Scientist: The surface this antibody Fv covers is a mostly helical patch on a carrier domain-containing protein from Streptomycetaceae, with both hydrophobic and charged side chains.

The target is: MEEVLAQTAKELGIGVGEIAEDSVLKQLPGADSVRLLRVVAQIERVYDVEFEDEAIFDVGTPRQLTDLVLAQARAEA

The starting design is: VH: QVQLVQSGAEVKKPGASVKVSCKASGYNIKYYFLHWVRQAPGQGLEWMGYILHAFGDIKYNEKFKGKATMTSDTSASTAYMELSSLRSDDTAVYYCARNLSPKQGGMPYWGQGTTVTVSS VL: DIVMTQSPSTLSASVGDRVTITCKASQSVDDFLAWYQQKPGKAPKLLISDASTLQSGVPSRFSGSGSGTEFTLTISSLQPDDFATYFCQQDYGAVSTFGQGTKLEIK

Folding the sequences together gives this model.
């Protein structure tokens, strides 16, 4: 969770205190489709995972992205 | 195998409209950026905008706001760009192109181009 | 908009030459830069993504480097098939832009 929040804050140019695990990603300051998909790409690099295309677009919150990371890491282990 | 096939060449008079289609196969167009790029005769490439259906997101180059309208029909696997109020300086080849992955990258997949000629 | 300026606009060279094309951004684009090759009557072909990542099927004589505001495309030993026009493109934000192009001609 902490890494997901940190990468999101960095990409959007906001403070990590502006993001909660249940924040709606598309509603965050500085959010657009390009920026949000870069967060996903950075998370893939940090955790050395590769998400399915469809699964990426079902993610609406940092909690959901964290859950996707954990599920994908278990599948690839 | 990813493929983008565009509609055929168009000849239009000033003031008319044209709708260019880009039919995608080999992938689900819902999940990828689809870009439109124009190239006037003897000129460079101009980015016109993108559509990303999964997020309901359309972005236009400011130069083409009010000129171009981008839409997509995921059930037909087809994207469209309509150009309105055509002028002679809208004469160009218009390409559709897909990004490398849903997350980003350059554009490895291009349509063959659609030539739109606007003349009196 | 981020302006991408290529230099030179035209480059004359011989087979076997090492050539370098430069692309300069009006503000940092990090490494979100692509290079394309285009031949007359054809769609552009992606050569390099993310400033330096060579695309599948592209000969290893092509390489990209740079980050931030200045980028180079290098062809280490020019081949006849390489005479074309080259474009850079930034996709740093939602609005993308191309450089004006560099025409590589046979000397």
């Amino acid at each position: 969770m902490e890494e997901v929040l940190a990468q999101t804050a960095k990409e959007l140019g906001i403070g990590v205190g502006e993001i909660a695990e249940d924040s709606v990603l598309k509603q965050l300051p500085g959010a657009d489709s390009v920026r949000l998909l870069r967060v996903v790409a950075q998370i893939e690099r940090v955790y050395d995972v590769e998400f399915e295309d469809e699964a990426i677009f079902d993610v609406g919150t940092p909690r959901q992205l964290t859950d996707l990371v954990l599920a994908q890491a278990r599948a690839e282990a | 195998q990813v493929q983008l096939v565009q509609s055929g060449a168009e000849v239009k008079k000033p003031g008319a409209s044209v709708k260019v289609s880009c039919k995608a196969s080999g992938y689900n167009i819902k999940y990828y950026f689809l870009h439109w790029v124009r190239q006037a005769p003897g000129q460079g490439l101009e980015w016109m905008g993108y559509i990303l259906h999964a997020f309901g997101d359309i972005k236009y180059n400011e130069k083409f706001k009010g000129k171009a309208t981008m839409t997509s029909d995921t059930s037909a696997s087809t994207a469209y760009m309509e150009l309105s109020s055509l002028r002679s300086d809208d004469t160009a080849v218009y390409y559709c192109a897909r990004n490398l992955s849903p997350k980003q990258g350059g554009m490895p997949y291009w349509g063959q181009g659609t030539t739109v000629t606007v003349s009196s | 908009d981020i302006v991408m300026t290529q230099s030179p606009s035209t480059l004359s060279a011989s087979v076997g030459d090492r050539v370098t094309i430069t692309c300069k951004a009006s503000q940092s684009v990090d490494d979100f830069l692509a290079w394309y090759q285009q031949k007359p009557g054809k769609a552009p072909k992606l050569l390099i993504s993310d400033a330096s990542t060579l695309q599948s099927g592209v000969p290893s004589r092509f390489s990209g480097s740079g980050s931030g505001t200045e980028f180079t495309l290098t062809i280490s030993s020019l081949q006849p098939d390489d005479f074309a026009t080259y474009f850079c493109q930034q996709d740093y934000g939602a609005v993308s832009t191309f450089g004006q192009g560099t025409k590589l001609e046979i000397k």

Colleague: All structures and outcomes here are computed, and none is measured. Numbering runs sequentially along each chain, without an antibody scheme. At the start, VH covers target residues including S33, L37 and F57, while VL meets target D32 and R38.

Scientist: What is your best estimate of whether L to S at VH position 52 strengthens, weakens or preserves binding?

Colleague: It weakens it greatly, by this estimate. The CDR-H2 leucine rests against target F57, whereas serine only grazes target S33. A small polar side chain presumably cannot replace that hydrophobic contact, so leucine stays.

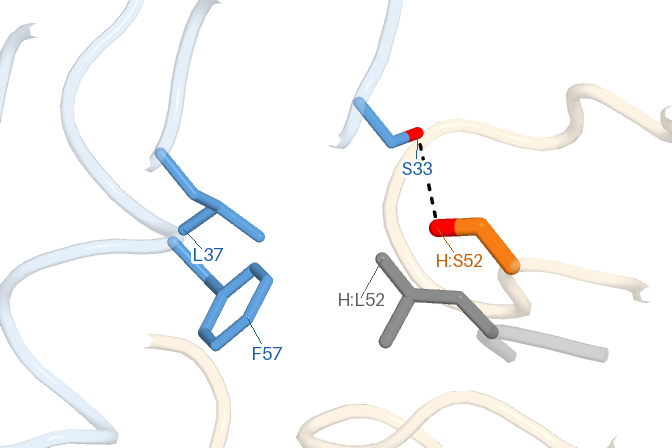
L to S at VH position 52, with the old side chain gray, the new one orange, and target S33, L37 and F57 blue. Each close-up shows one of several predicted models, with close polar atoms joined by dashes; the discussion ignores those that don't recur across predictions.

Scientist: If we introduce F to V at VL position 32, should we expect the binder to improve?

Colleague: No, expect no meaningful change. The CDR-L1 phenylalanine lies against target R38, which valine hardly reaches. VL Y92 gains packing against that arginine, perhaps compensating. The starting design stands.

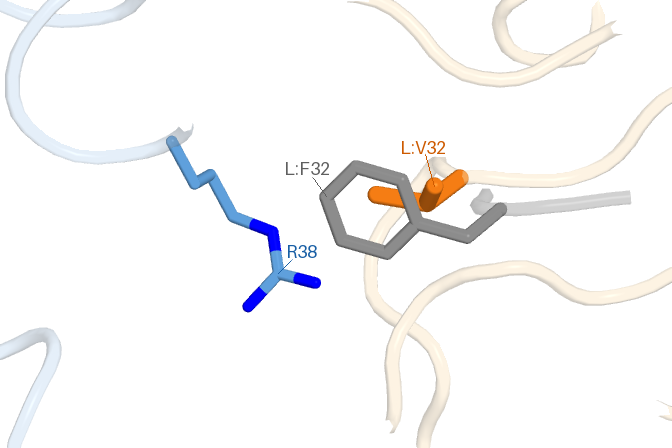
F to V at VL position 32, with target R38.

Scientist: Would you expect Y to H at VH position 32, with K to T at VH position 103, to loosen the binder's hold?

Colleague: No, the predicted hold tightens. In CDR-H1, either residue at 32 only brushes target D53. In CDR-H3, lysine contacts target V40, A41 and I56 and forms a salt bridge with E44; threonine sits against L37, V40 and A41. A compact, uncharged side chain may suit that hydrophobic patch, though this mutant cannot separate the mutations. Both carry forward.

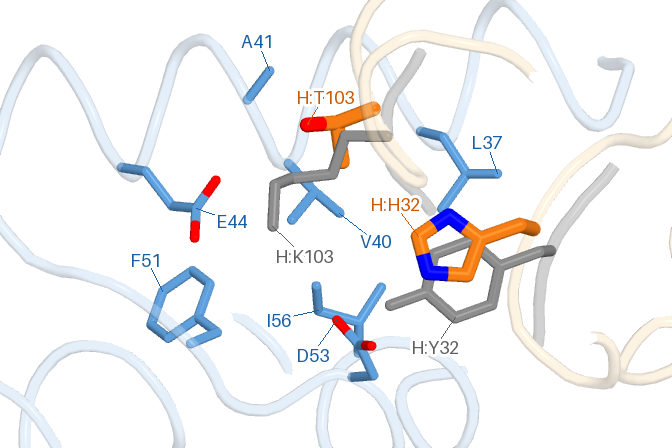
K to T at VH position 103 and Y to H at VH position 32, with target residues including L37, V40, A41, E44 and D53.

Scientist: Does F to W at VH position 55 reduce binding?

Colleague: No, it increases predicted binding. This CDR-H2 phenylalanine touches target K26, S33, L37 and F57. Tryptophan keeps those contacts, reaches target L36 and hydrogen-bonds to the backbone of F57. Its larger ring and NH donor plausibly explain the gain, and it joins the best design so far.

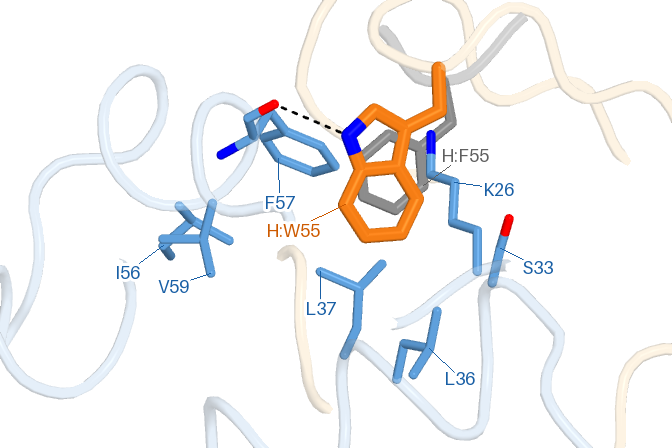
F to W at VH position 55, with target residues including K26, S33, L36, L37 and F57.

Scientist: Take A to Y at position 54 and W to F at 55 in VH, with D to W at 91 and Y to D at 92 in VL. Is affinity expected to increase?

Colleague: No; a large decrease is expected. VH 54 still meets target F57, but VH 55 loses its hydrogen bond and target L36 and L37. In CDR-L3, position 91 gives up its salt bridge and backbone hydrogen bond to target R38, while 92 keeps its backbone bond. New VH hydrogen bonds to target D53 and E44 apparently cannot compensate. None of these mutations is kept.

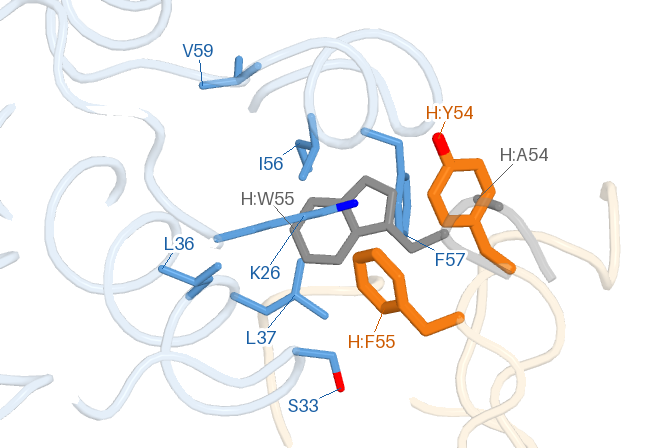
W to F at VH position 55 and A to Y at VH position 54, with target residues including K26, L36, L37 and F57.

Scientist: Would Q to R at position 104 and P to A at 108 in VH, with D to V at 31 and D to Y at 91 in VL, make the binder better?

Colleague: Probably, yes, by the prediction. VL Y91 keeps the backbone hydrogen bond to target R38 but lacks the salt bridge. The other positions, in CDR-H3 and CDR-L1, have no stable target contact before or after. The contacts don't explain the gain, and all four mutations carry forward together.

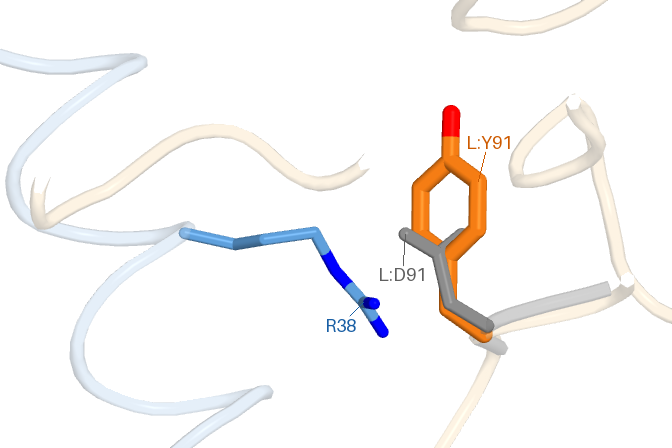
D to Y at VL position 91, with target R38.

Scientist: By your best estimate, does T to F at VH position 103 strengthen, weaken or preserve binding?

Colleague: It weakens it sharply, by this estimate. In the best design so far, threonine nestles against target L37, V40, A41 and I56. Phenylalanine loses V40 and A41, and neighbouring VH P102 comes off target F57. The ring may be too bulky to sit there, so threonine stays.

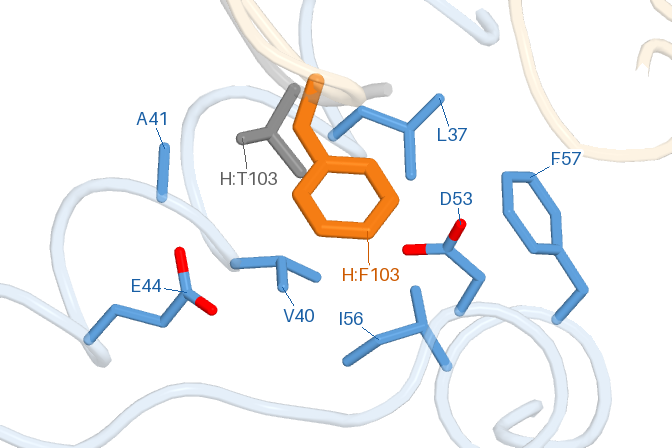
T to F at VH position 103, with target residues including L37, V40, A41, I56 and F57.

Scientist: Should we expect improvement from Y to V at position 31 and W to I at 55 in VH, plus Y to L at 91 and Y to W at 92 in VL?

Colleague: No, expect a steep decline. VH 31 loses target D53, and VH I55 only skims target S33 and F57, without tryptophan's broad packing or hydrogen bond. VL 91 loses its backbone bond to target R38, though 92 retains its own. Several losses could contribute, and the mutant is set aside.

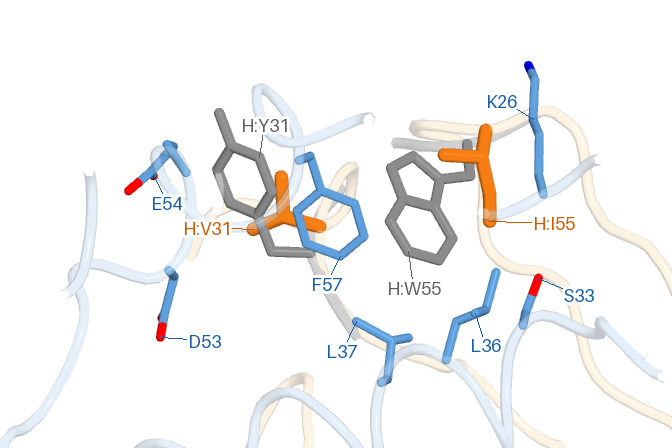
W to I at VH position 55 and Y to V at VH position 31, with target residues including S33, L37, D53, E54 and F57.

Scientist: Would you expect H to Y at VH position 32 to loosen the hold?

Colleague: No, the modelled hold is about unchanged. Either ring makes only glancing contact with target D53. This reversal suggests that VH T103 accounts for the earlier paired gain. Histidine remains.

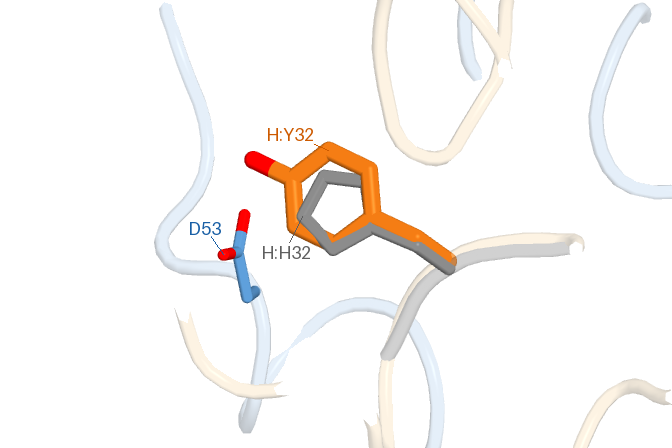
H to Y at VH position 32, with target D53.

Scientist: Does Y to W at VH position 31 reduce binding?

Colleague: No, predicted binding roughly holds. Both aromatic side chains lie against target D53, E54 and F57, so the larger ring seems to add little. Tyrosine stays.

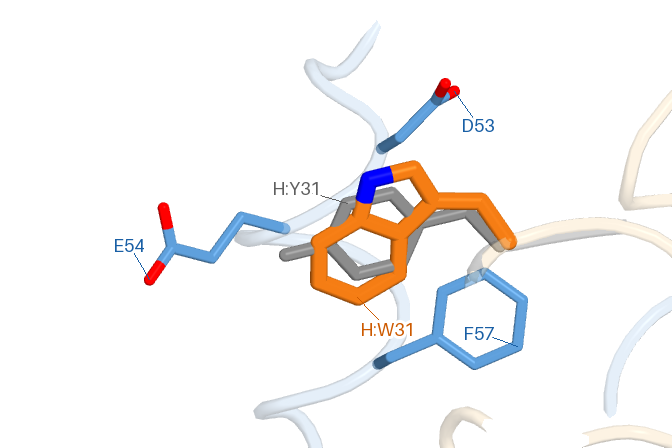
Y to W at VH position 31, with target D53, E54 and F57.

Scientist: Is W to F at VH position 55, with T to K at VH position 103, expected to increase affinity?

Colleague: No; a decrease is expected. Phenylalanine loses target L36 and the hydrogen bond to F57. Lysine regains the salt bridge with target E44 but leaves L37. That charge pair apparently doesn't offset the combined losses, and neither reversal is kept.

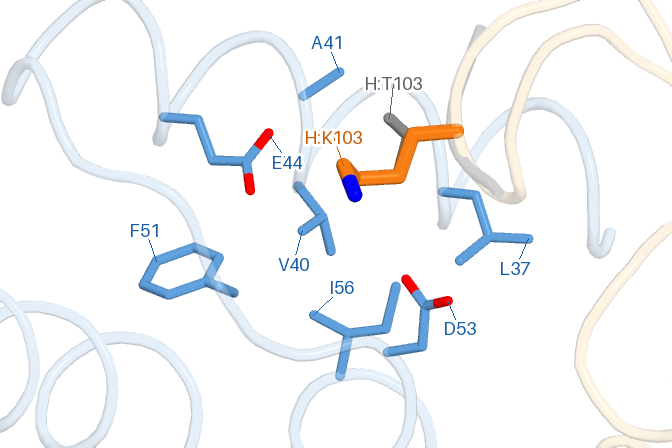
T to K at VH position 103, with target residues including L37, V40, A41, E44 and I56.

Scientist: Would P to L at VH position 102, with G to H at VL position 93, make the binder better?

Colleague: Probably not; it looks far worse in the prediction. Leucine adds target L37, D53 and I56 to proline's F57 contact, and histidine, like glycine, scarcely meets the target. However, VL Y91 loses its bond to target R38, and VL A94 leaves target D32. Proline and glycine may be shaping their loops, and both stay.

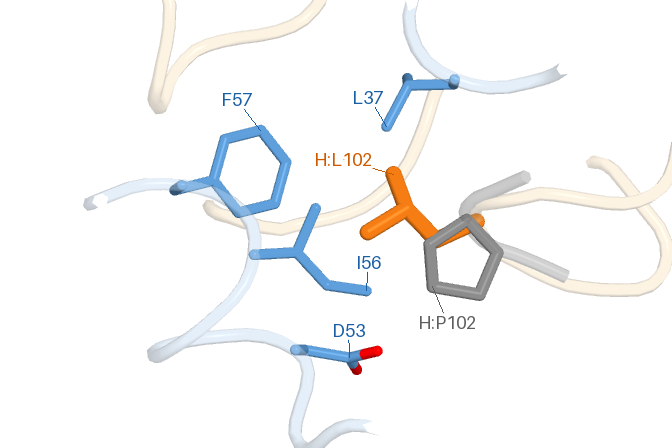
P to L at VH position 102, with target L37, D53, I56 and F57.

Scientist: What is your estimate for W to M at VH position 55 with Y to W at VL position 92: stronger, weaker or preserved binding?

Colleague: Weaker, by this estimate. Methionine keeps much of the packing but loses target L36 and the hydrogen bond to F57. VL W92 retains the backbone bond to target R38 and adds contact with R35, seemingly too little in return. Neither carries forward.

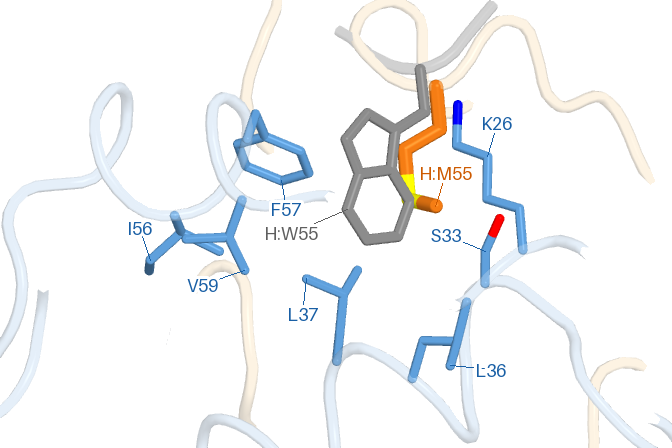
W to M at VH position 55, with target residues including K26, S33, L36, L37 and F57.

Scientist: If we introduce Y to F at position 31 and D to N at 57 in VH, with Y to G at 92 and G to Q at 93 in VL, should the binder improve?

Colleague: No, expect a large decline. VH 31 keeps its contacts, VH 57 still hydrogen-bonds to target S33, and VL 92 still bonds to target R38. VL 93 remains marginal, while VL A94 loses target D32. These modest shifts don't explain so large a drop. The best design so far stands.

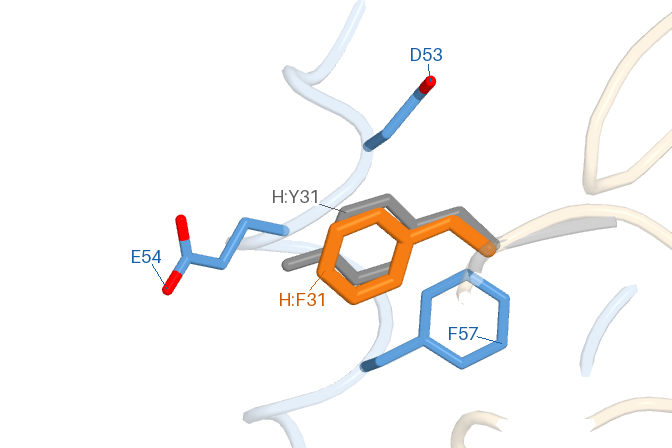
Y to F at VH position 31, with target D53, E54 and F57.

Scientist: Would you expect Y to F at VH position 50, with A to Y at VH position 54, to loosen the hold?

Colleague: Yes, the predicted hold loosens greatly. Position 50 goes from brushing target S33 and V34 to resting on V34. Tyrosine at 54 keeps alanine's contact with target F57 and adds a hydrogen bond to target D58. These contacts leave the decline unexplained, and neither mutation is kept.

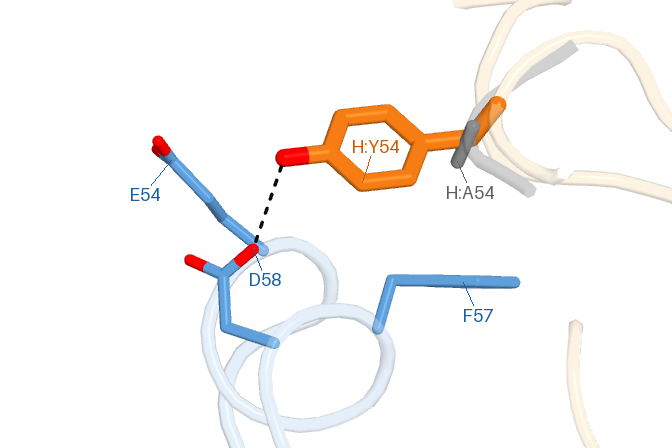
A to Y at VH position 54, with target E54, F57 and D58.

Scientist: Which design comes out best overall?

Colleague: In VH, it carries Y to H at position 32, F to W at 55, K to T at 103, Q to R at 104 and P to A at 108. In VL, it carries D to V at 31 and D to Y at 91. It is predicted to be far better than the start, with a confidently modelled interface.

Its sequence is: VH: QVQLVQSGAEVKKPGASVKVSCKASGYNIKYHFLHWVRQAPGQGLEWMGYILHAWGDIKYNEKFKGKATMTSDTSASTAYMELSSLRSDDTAVYYCARNLSPTRGGMAYWGQGTTVTVSS VL: DIVMTQSPSTLSASVGDRVTITCKASQSVDVFLAWYQQKPGKAPKLLISDASTLQSGVPSRFSGSGSGTEFTLTISSLQPDDFATYFCQQYYGAVSTFGQGTKLEIK

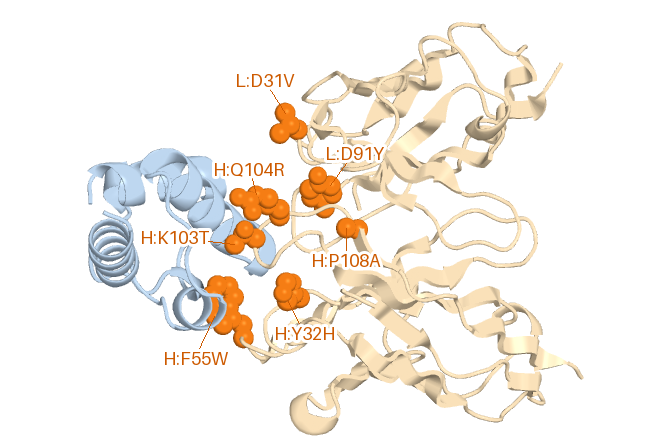
The whole final complex, with the target pale blue, the binder pale orange and side chains that differ from the start as orange spheres.

Scientist: So what does this target want from a binder?

Colleague: The predictions favor well-fitted hydrophobic coverage around target L37 and F57. The clearest preferences are in VH: leucine at 52, tryptophan at 55 for packing and a hydrogen bond, and compact threonine at 103. Tyrosine and tryptophan serve similarly at VH 31. VH F33, A54, D57 and P102 also line the interface, though no mutant isolates them. In VL, the favored design bonds to target R38 through the backbone at 91 and 92 and keeps A94 against target D32.

The predictions disfavor serine at VH 52, smaller side chains at VH 55 and phenylalanine at VH 103. Combined mutants also suggest caution about tyrosine at VH 54 and about replacing VH P102 or VL G93. The salt bridges to target E44 and R38 appear dispensable, and added contacts alone don't ensure better predicted binding.